# Nanobody replacements against a Sphingobacterium glycosyltransferase

A surface that mixes aromatic rings with charged groups poses a chemical problem: a binder must cover the rings without depriving the nearby charges of water or suitable partners. The site examined here, on a Sphingobacterium glycosyltransferase involved in cell wall biosynthesis, was of this kind, with tyrosine, phenylalanine and histidine rings set among acidic and basic side chains.

Target sequence, possibly a single domain: MSMKLSIITVNLNDKKGLDATITSVINQTFQQFEYIVVDGLSNDGSLSLLESCSRINNWISEKDKGVYDAMNKGINMASGEYLLFLNSGDFLNTEHTLKNIVPHLLNTDIIYGDLIFDDQKHPHVYRYPDKLTVEFLFEASLGHPATFIRRDLFKQVGNYDTNYKIISDWVFFLRCILKECATTKHIDQIISVFDTNGMSSDPNNSNKITNERFHFLSNEFPLFYEEHLTHKANKQALTRIKSSKGFRLLKKLGVKKFQ

Starting nanobody (VHH) sequence: EVQLLESGGGEVQPGGSLRLSCAASGFDFEYSSDSWYRQAPGKQREWVSVINFTGRTYYAESVKGRFTISRDNAKNTLYLQMSSLRAEDTAVYYCVRVGIRPFVGAYGFRAYWGQGTLVTVKP

In silico complex, binder last:
Amino acid sequence: MSMKLSIITVNLNDKKGLDATITSVINQTFQQFEYIVVDGLSNDGSLSLLESCSRINNWISEKDKGVYDAMNKGINMASGEYLLFLNSGDFLNTEHTLKNIVPHLLNTDIIYGDLIFDDQKHPHVYRYPDKLTVEFLFEASLGHPATFIRRDLFKQVGNYDTNYKIISDWVFFLRCILKECATTKHIDQIISVFDTNGMSSDPNNSNKITNERFHFLSNEFPLFYEEHLTHKANKQALTRIKSSKGFRLLKKLGVKKFQ
Amino acid sequence: EVQLLESGGGEVQPGGSLRLSCAASGFDFEYSSDSWYRQAPGKQREWVSVINFTGRTYYAESVKGRFTISRDNAKNTLYLQMSSLRAEDTAVYYCVRVGIRPFVGAYGFRAYWGQGTLVTVKP
């Protein structure tokens, strides 16, 4: 019968990251899951890791048209009720991570936990909100390597849109949550760790991200995006007013209209 | 460019209290999480507490019940109220602002650190 969970790792020429990711998966005290690796035809010795790791239930190595193309191949190979994408260089927080989270994988379309990111060996915990809002979803994203997605949601919404090279996971979450009313649940647990030293937070991608975001929101949420921009501008103006010396003085003096 | 400046450190007797402040300026992360970290002499830096952008707070087990994190958004200032201080709390305390840039998930995080403020708990 179907497994509860499939873990999908995507790799391209990141043998060190792949090794870290695989190690975190095989060291889990809970092992009742399908493990899939999609390799983009690496030539850095990654294939030797895949060939030598009997824990991997299924893997392929072939050229990809980008990271989301590789993830879509993994989706088509997966049979678990829930999917977790844990790409090379990302790893599960502790050996007990899956044991603690798997009992929560039921009755909800998108189940998300929290992340640690390791900034030059300084780990930082980032905790996501319990309740998702349109404001949050338009301006931020869920942690993809900390989010368990019901596999049937991909049948309902479609796989990751490969026309978006950088933000397709965010696009998928917005389509699911805002258009298809997918259910969500926050679990107050740290799921995964990523190391920014091996993952470029590349400022050169900033313009491309901005363009992809604008294209998506303008085309699929034009009226809501216009309202969001107006709301954001009003919030920013109010913040500037409230932080001004004149406003703060009147507040300190107890003027009720400035409270 | 985000700048963070801690203040309020000093010497205190065991059982005493201190309130640390962290004034933030520059870039405004709407969806930031603000944290306190500390580093005792010769030890690794450790996480103390975090307040996320919705105001929900989390604490390391070693300080739970004794420390309270808070934030005043109008003043763009983070606070750490420390009480029942012990010798083990002696450290340089750092405030950290972490923002997630949308659309890149885990790859869009940025962390900004303050310079630190020294807290010494002496018998």

Numbering ran sequentially along each chain, without an antibody scheme. All structures and binding effects were computed, and confirming them would take experiments.

In the starting model, the binder's CDR1 loop lay against target Tyr126 and the helix bearing Glu135, Phe136 and Glu139. CDR2 reached target Arg127, Pro129, Asp130 and Asp188, while CDR3 and several framework residues covered the strands around target Phe117 and His124. Each mutant carried one replacement and was compared with the parent, the best design up to that point.

## 1. Asn52Val

When Asn52Val was introduced into the parent, predicted binding to the target declined. Binder Asn52, in CDR2, had only grazed target Arg127 and Tyr128, and the mutant could not be placed reliably on the target. Such light contact did not explain the loss, although a branched, nonpolar side chain may have suited the loop less well than an amide. Asn52 was kept.

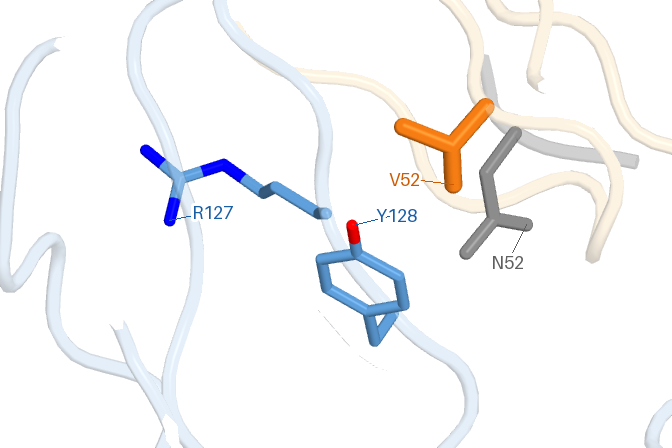
Asn52Val beside target Arg127 and Tyr128, with the old side chain in gray, the new one in orange and target residues in blue. Dashes in these pictures mark polar contacts in a single prediction; only those that persist from model to model count as bonds in the text.

## 2. Arg56Asn

Relative to the parent, Arg56Asn weakened the predicted association with the target. Binder Arg56, in CDR2, had formed salt bridges with target Asp130 and Asp188. The mutant gave no trustworthy binding geometry, but a short, neutral asparagine probably lacked the reach and charge to engage those carboxylates. The replacement was dropped.

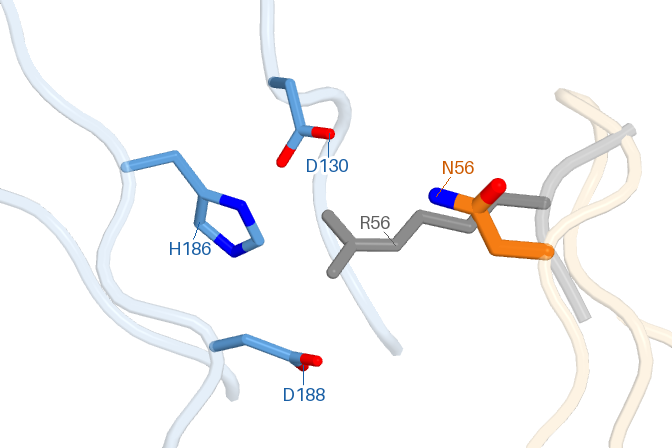
Arg56Asn with target Asp130, His186 and Asp188.

## 3. Val96Tyr

Against the target, Val96Tyr made for a worse predicted binder. Binder Val96, at the base of CDR3, had made only marginal contact with target His124. A much larger ring may have crowded its neighbours, though the mutant complex was too uncertain to show this. Valine stayed.

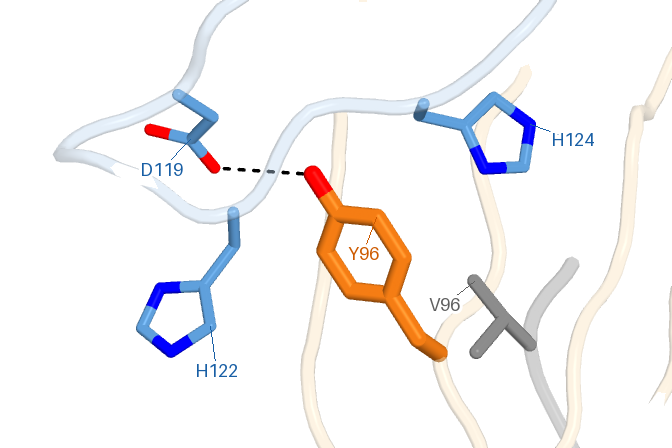
Val96Tyr with target Asp119, His122 and His124.

## 4. Phe53Arg

When Phe53Arg was introduced, computed binding declined sharply. Binder Phe53, in CDR2, had rested against target Pro129 and Phe136, a nonpolar patch well matched to an aromatic ring. No dependable arrangement emerged for the mutant. Arginine presumably gave up that packing and brought a charge that neither target residue could balance. Phe53 was retained.

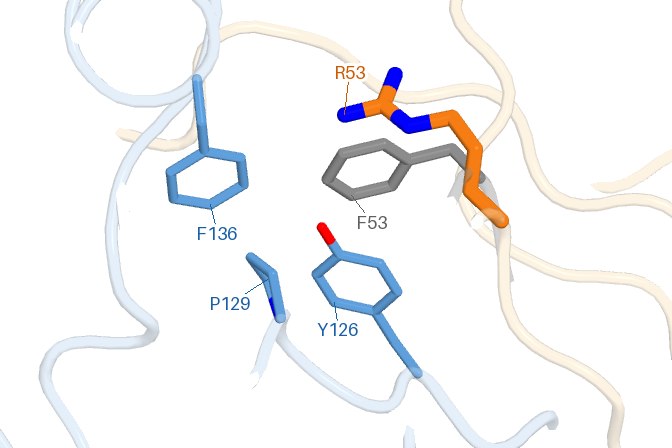
Phe53Arg with target Tyr126, Pro129 and Phe136.

## 5. Tyr31Phe

Relative to the parent, Tyr31Phe strengthened the modelled association. Binder Tyr31, in CDR1, had lain against target Glu135, Phe136 and Glu139, with its backbone hydrogen-bonded to target Tyr126. Its hydroxyl had also bonded to the backbone and side chain of Glu135.

Phenylalanine kept the packing and the backbone bond to Tyr126, losing only the hydroxyl's interactions. Those bonds may not have repaid the cost of removing a polar group from water. This mutant became the parent.

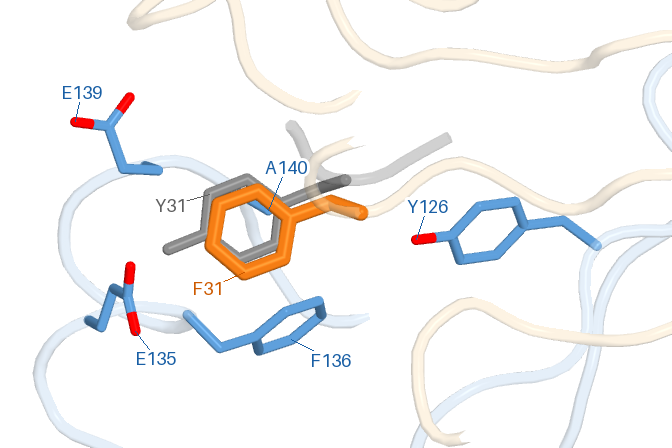
Tyr31Phe with target Tyr126, Glu135, Phe136 and Glu139.

## 6. Arg56Ser

Arg56Ser made for a worse binder in the prediction. The salt bridges to target Asp130 and Asp188 disappeared, and serine found no lasting partner. In CDR3, binder Ile100 gained contact with target Phe117 and binder Pro102 with target Glu139 and Ala140, while binder Phe109 left target Tyr126. As with asparagine, losing a long, positive side chain beside the aspartates seemed the likeliest cause. The parent was unchanged.

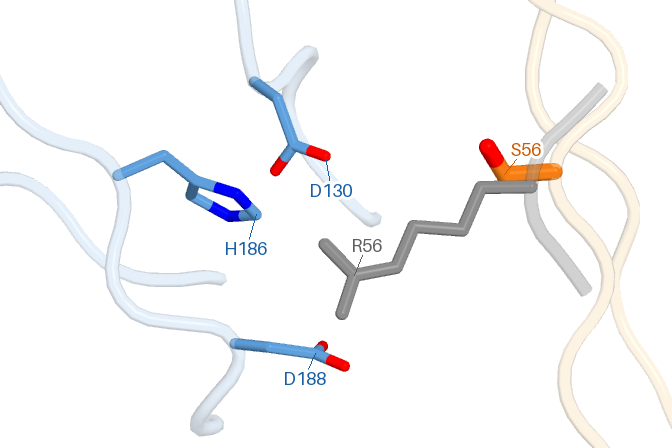
Arg56Ser with target Asp130, His186 and Asp188.

## 7. Tyr58Arg

When Tyr58Arg was introduced into the parent, predicted binding held roughly steady. Binder Tyr58, in CDR2, had leaned on target Arg127 and Asp188 and hydrogen-bonded to the latter. Arginine made a salt bridge with Asp188 but sat near the positive Arg127, which binder Arg56 now also pressed against. The added attraction and repulsion plausibly cancelled, and the replacement was not carried forward.

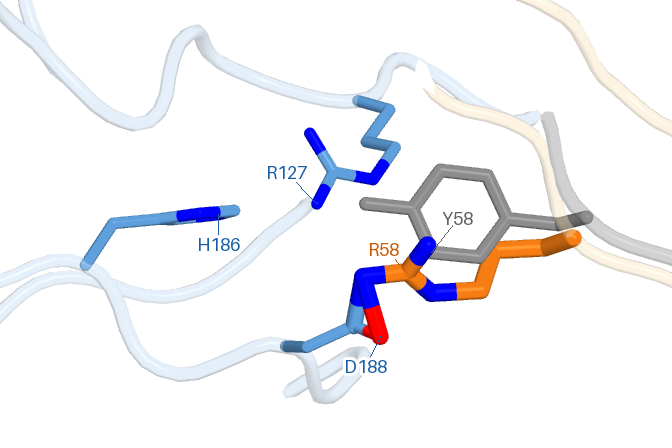
Tyr58Arg with target Arg127, His186 and Asp188.

## 8. Phe31Arg

Relative to the parent, Phe31Arg greatly weakened the computed association. Binder Phe31 had supplied a backbone bond to target Tyr126 and a ring against target Glu135, Phe136 and Glu139, whereas the mutant had no reliable placement. Although the glutamates might seem to invite a positive charge, the result suggested that this spot valued nonpolar packing more. Phe31 stayed.

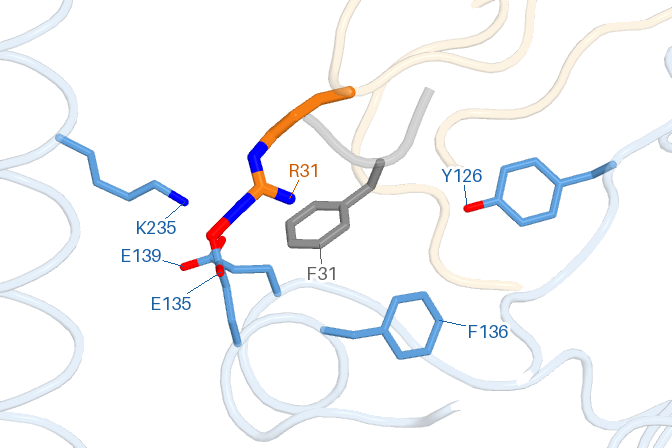
Phe31Arg with target Tyr126, Glu135, Phe136, Glu139 and Lys235.

## 9. Tyr107Gly

Against the target, Tyr107Gly made for an essentially unchanged binder in the calculation. In the parent, the ring of this CDR3 residue had touched target Ile166 and Phe194; glycine merely brushed target Phe194 and Ser200. Binder Tyr37 gained packing with target His122 and His124 and a hydrogen bond to the latter, while binder Thr54 lost target Pro129. Either the ring contributed little or the gains elsewhere offset its removal. Tyr107 was kept.

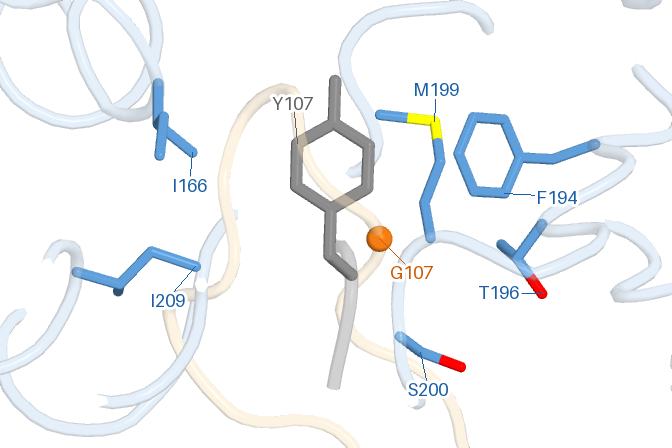
Tyr107Gly with target Ile166, Phe194, Met199 and Ser200.

## 10. Ser32His

When Ser32His was introduced, modelled binding declined. Binder Ser32, in CDR1, had scarcely reached target Tyr126, and histidine made no persistent contact. Binder Ser33 lost its packing with Tyr126, and binder Tyr58 lost its hold on target Asp188. New contacts, from binder Tyr37 to target His124 and binder Phe53 to Tyr126, apparently did not compensate. The larger side chain may have disturbed how the loops sat, and it was not adopted.

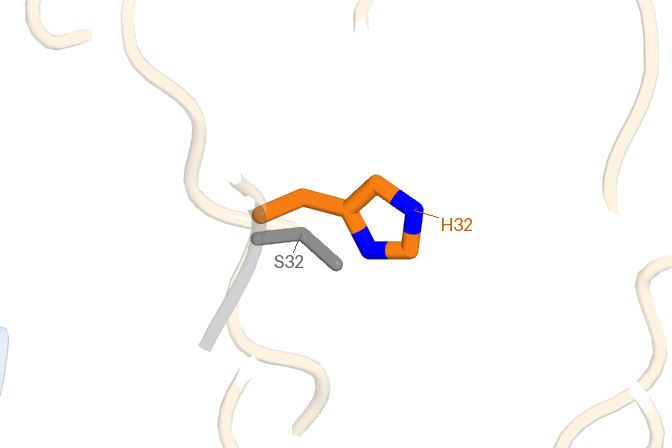
Ser32His, with no target residue close enough to be drawn.

## 11. Phe31Gln

Relative to the parent, Phe31Gln weakened the predicted association severely. The binder's ring had covered target Glu135, Phe136 and Glu139, and the glutamine complex was too uncertain for its contacts to be read. Since a neutral polar residue also fared very poorly, charge alone was unlikely to explain the arginine result. Loss of the ring was the common factor, and the parent kept Phe31.

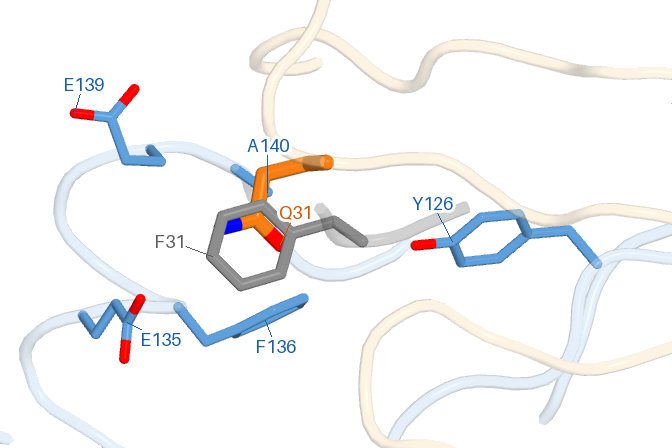
Phe31Gln with target Tyr126, Glu135, Phe136 and Glu139.

## 12. Arg56Lys

Against the target, Arg56Lys made for a far better predicted binder. Lysine preserved the salt bridges to target Asp130 and Asp188 and added packing against Asp130. The binder's framework Trp47 also came into contact with target Val125.

Lysine's compact ammonium group may have fitted the aspartates better than arginine's broad guanidinium, although these modest contact changes did not fully explain so large a gain. The mutant, carrying Phe31 and Lys56, became the parent.

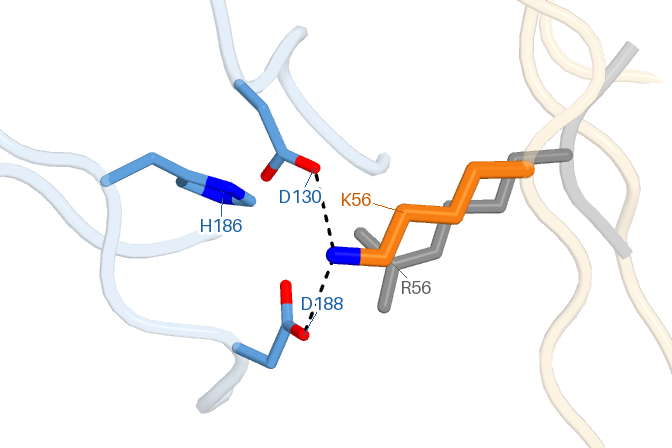
Arg56Lys with target Asp130, His186 and Asp188.

## 13. Asn52Ser

When Asn52Ser was introduced into the parent, predicted binding fell steeply. Binder Asn52 had by now settled against target Arg127; serine held no stable contact, and the nanobody shifted on the target. Binder Tyr37 traded its hydrogen bond to the backbone of target Val125 for contacts with target His122 and His124. Binder Trp47 lost Val125, and binder Lys56 lost its packing with target Asp130.

Together with the valine result, this suggested that asparagine helped to seat CDR2. Asn52 was retained.

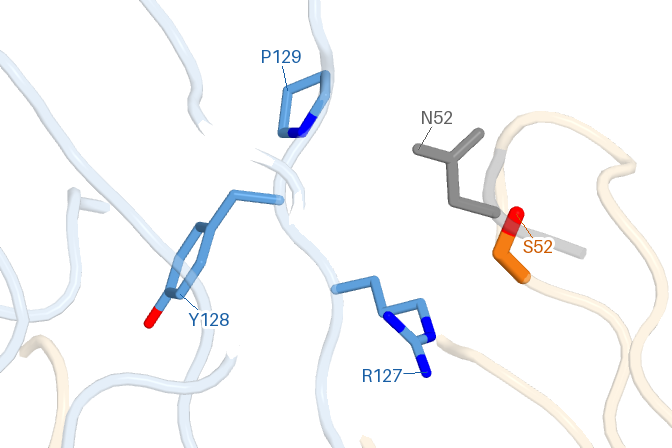
Asn52Ser with target Arg127, Tyr128 and Pro129.

## 14. Ser33Asn

Relative to the parent, Ser33Asn strengthened the computed association. Binder Ser33, in CDR1, had sat against target Tyr126. Asparagine maintained that contact and added a hydrogen bond to the backbone of target Arg127, probably because its longer side chain could reach where serine could not. The replacement was carried forward.

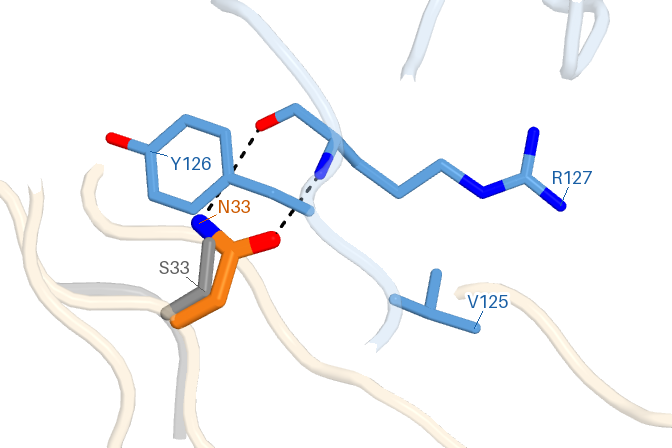
Ser33Asn with target Val125, Tyr126 and Arg127.

## The resulting design

The best design combined Tyr31Phe, Ser33Asn and Arg56Lys. It was predicted to bind far better than the starting nanobody, and its interface was modelled with confidence.

Final sequence: EVQLLESGGGEVQPGGSLRLSCAASGFDFEFSNDSWYRQAPGKQREWVSVINFTGKTYYAESVKGRFTISRDNAKNTLYLQMSSLRAEDTAVYYCVRVGIRPFVGAYGFRAYWGQGTLVTVKP

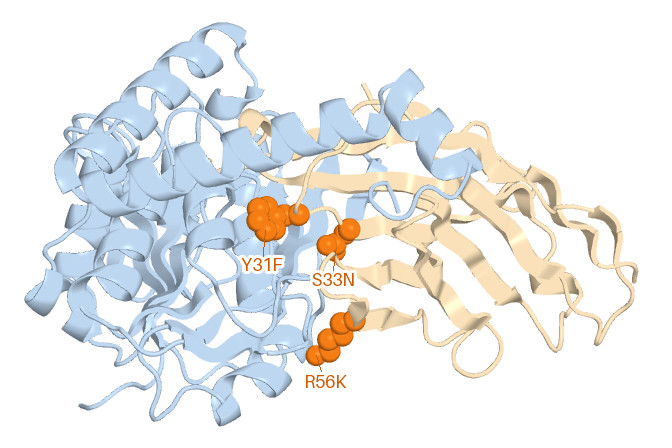
The whole final complex, with the target in pale blue, the binder in pale orange and the side chains that differ from the start as orange spheres.

## What the predictions favored

The predictions favored aromatic rings at binder positions 31 and 53, around target Phe136. Phenylalanine surpassed tyrosine at 31 despite giving up hydrogen bonds. Position 56 called for a positive charge facing target Asp130 and Asp188, with lysine strongly preferred to arginine. Asparagine suited position 33, where it reached the backbone of target Arg127, and position 52, where it lay against the same residue.

Binder Tyr37, Trp47, Val98, Ile100, Phe109, Ala111 and Trp113 covered the target's strands in the final model, but their preferences went untested. Binder positions 58 and 107 tolerated arginine and glycine, respectively, without benefit.

The changes to avoid, by these predictions, were flexible polar or charged side chains in place of the rings at 31 and 53, short neutral residues at 56, valine or serine at 52, and bulky rings at 32 and 96. Overall, the modelled site favored conservative replacements that preserved existing packing and salt bridges while refining their fit.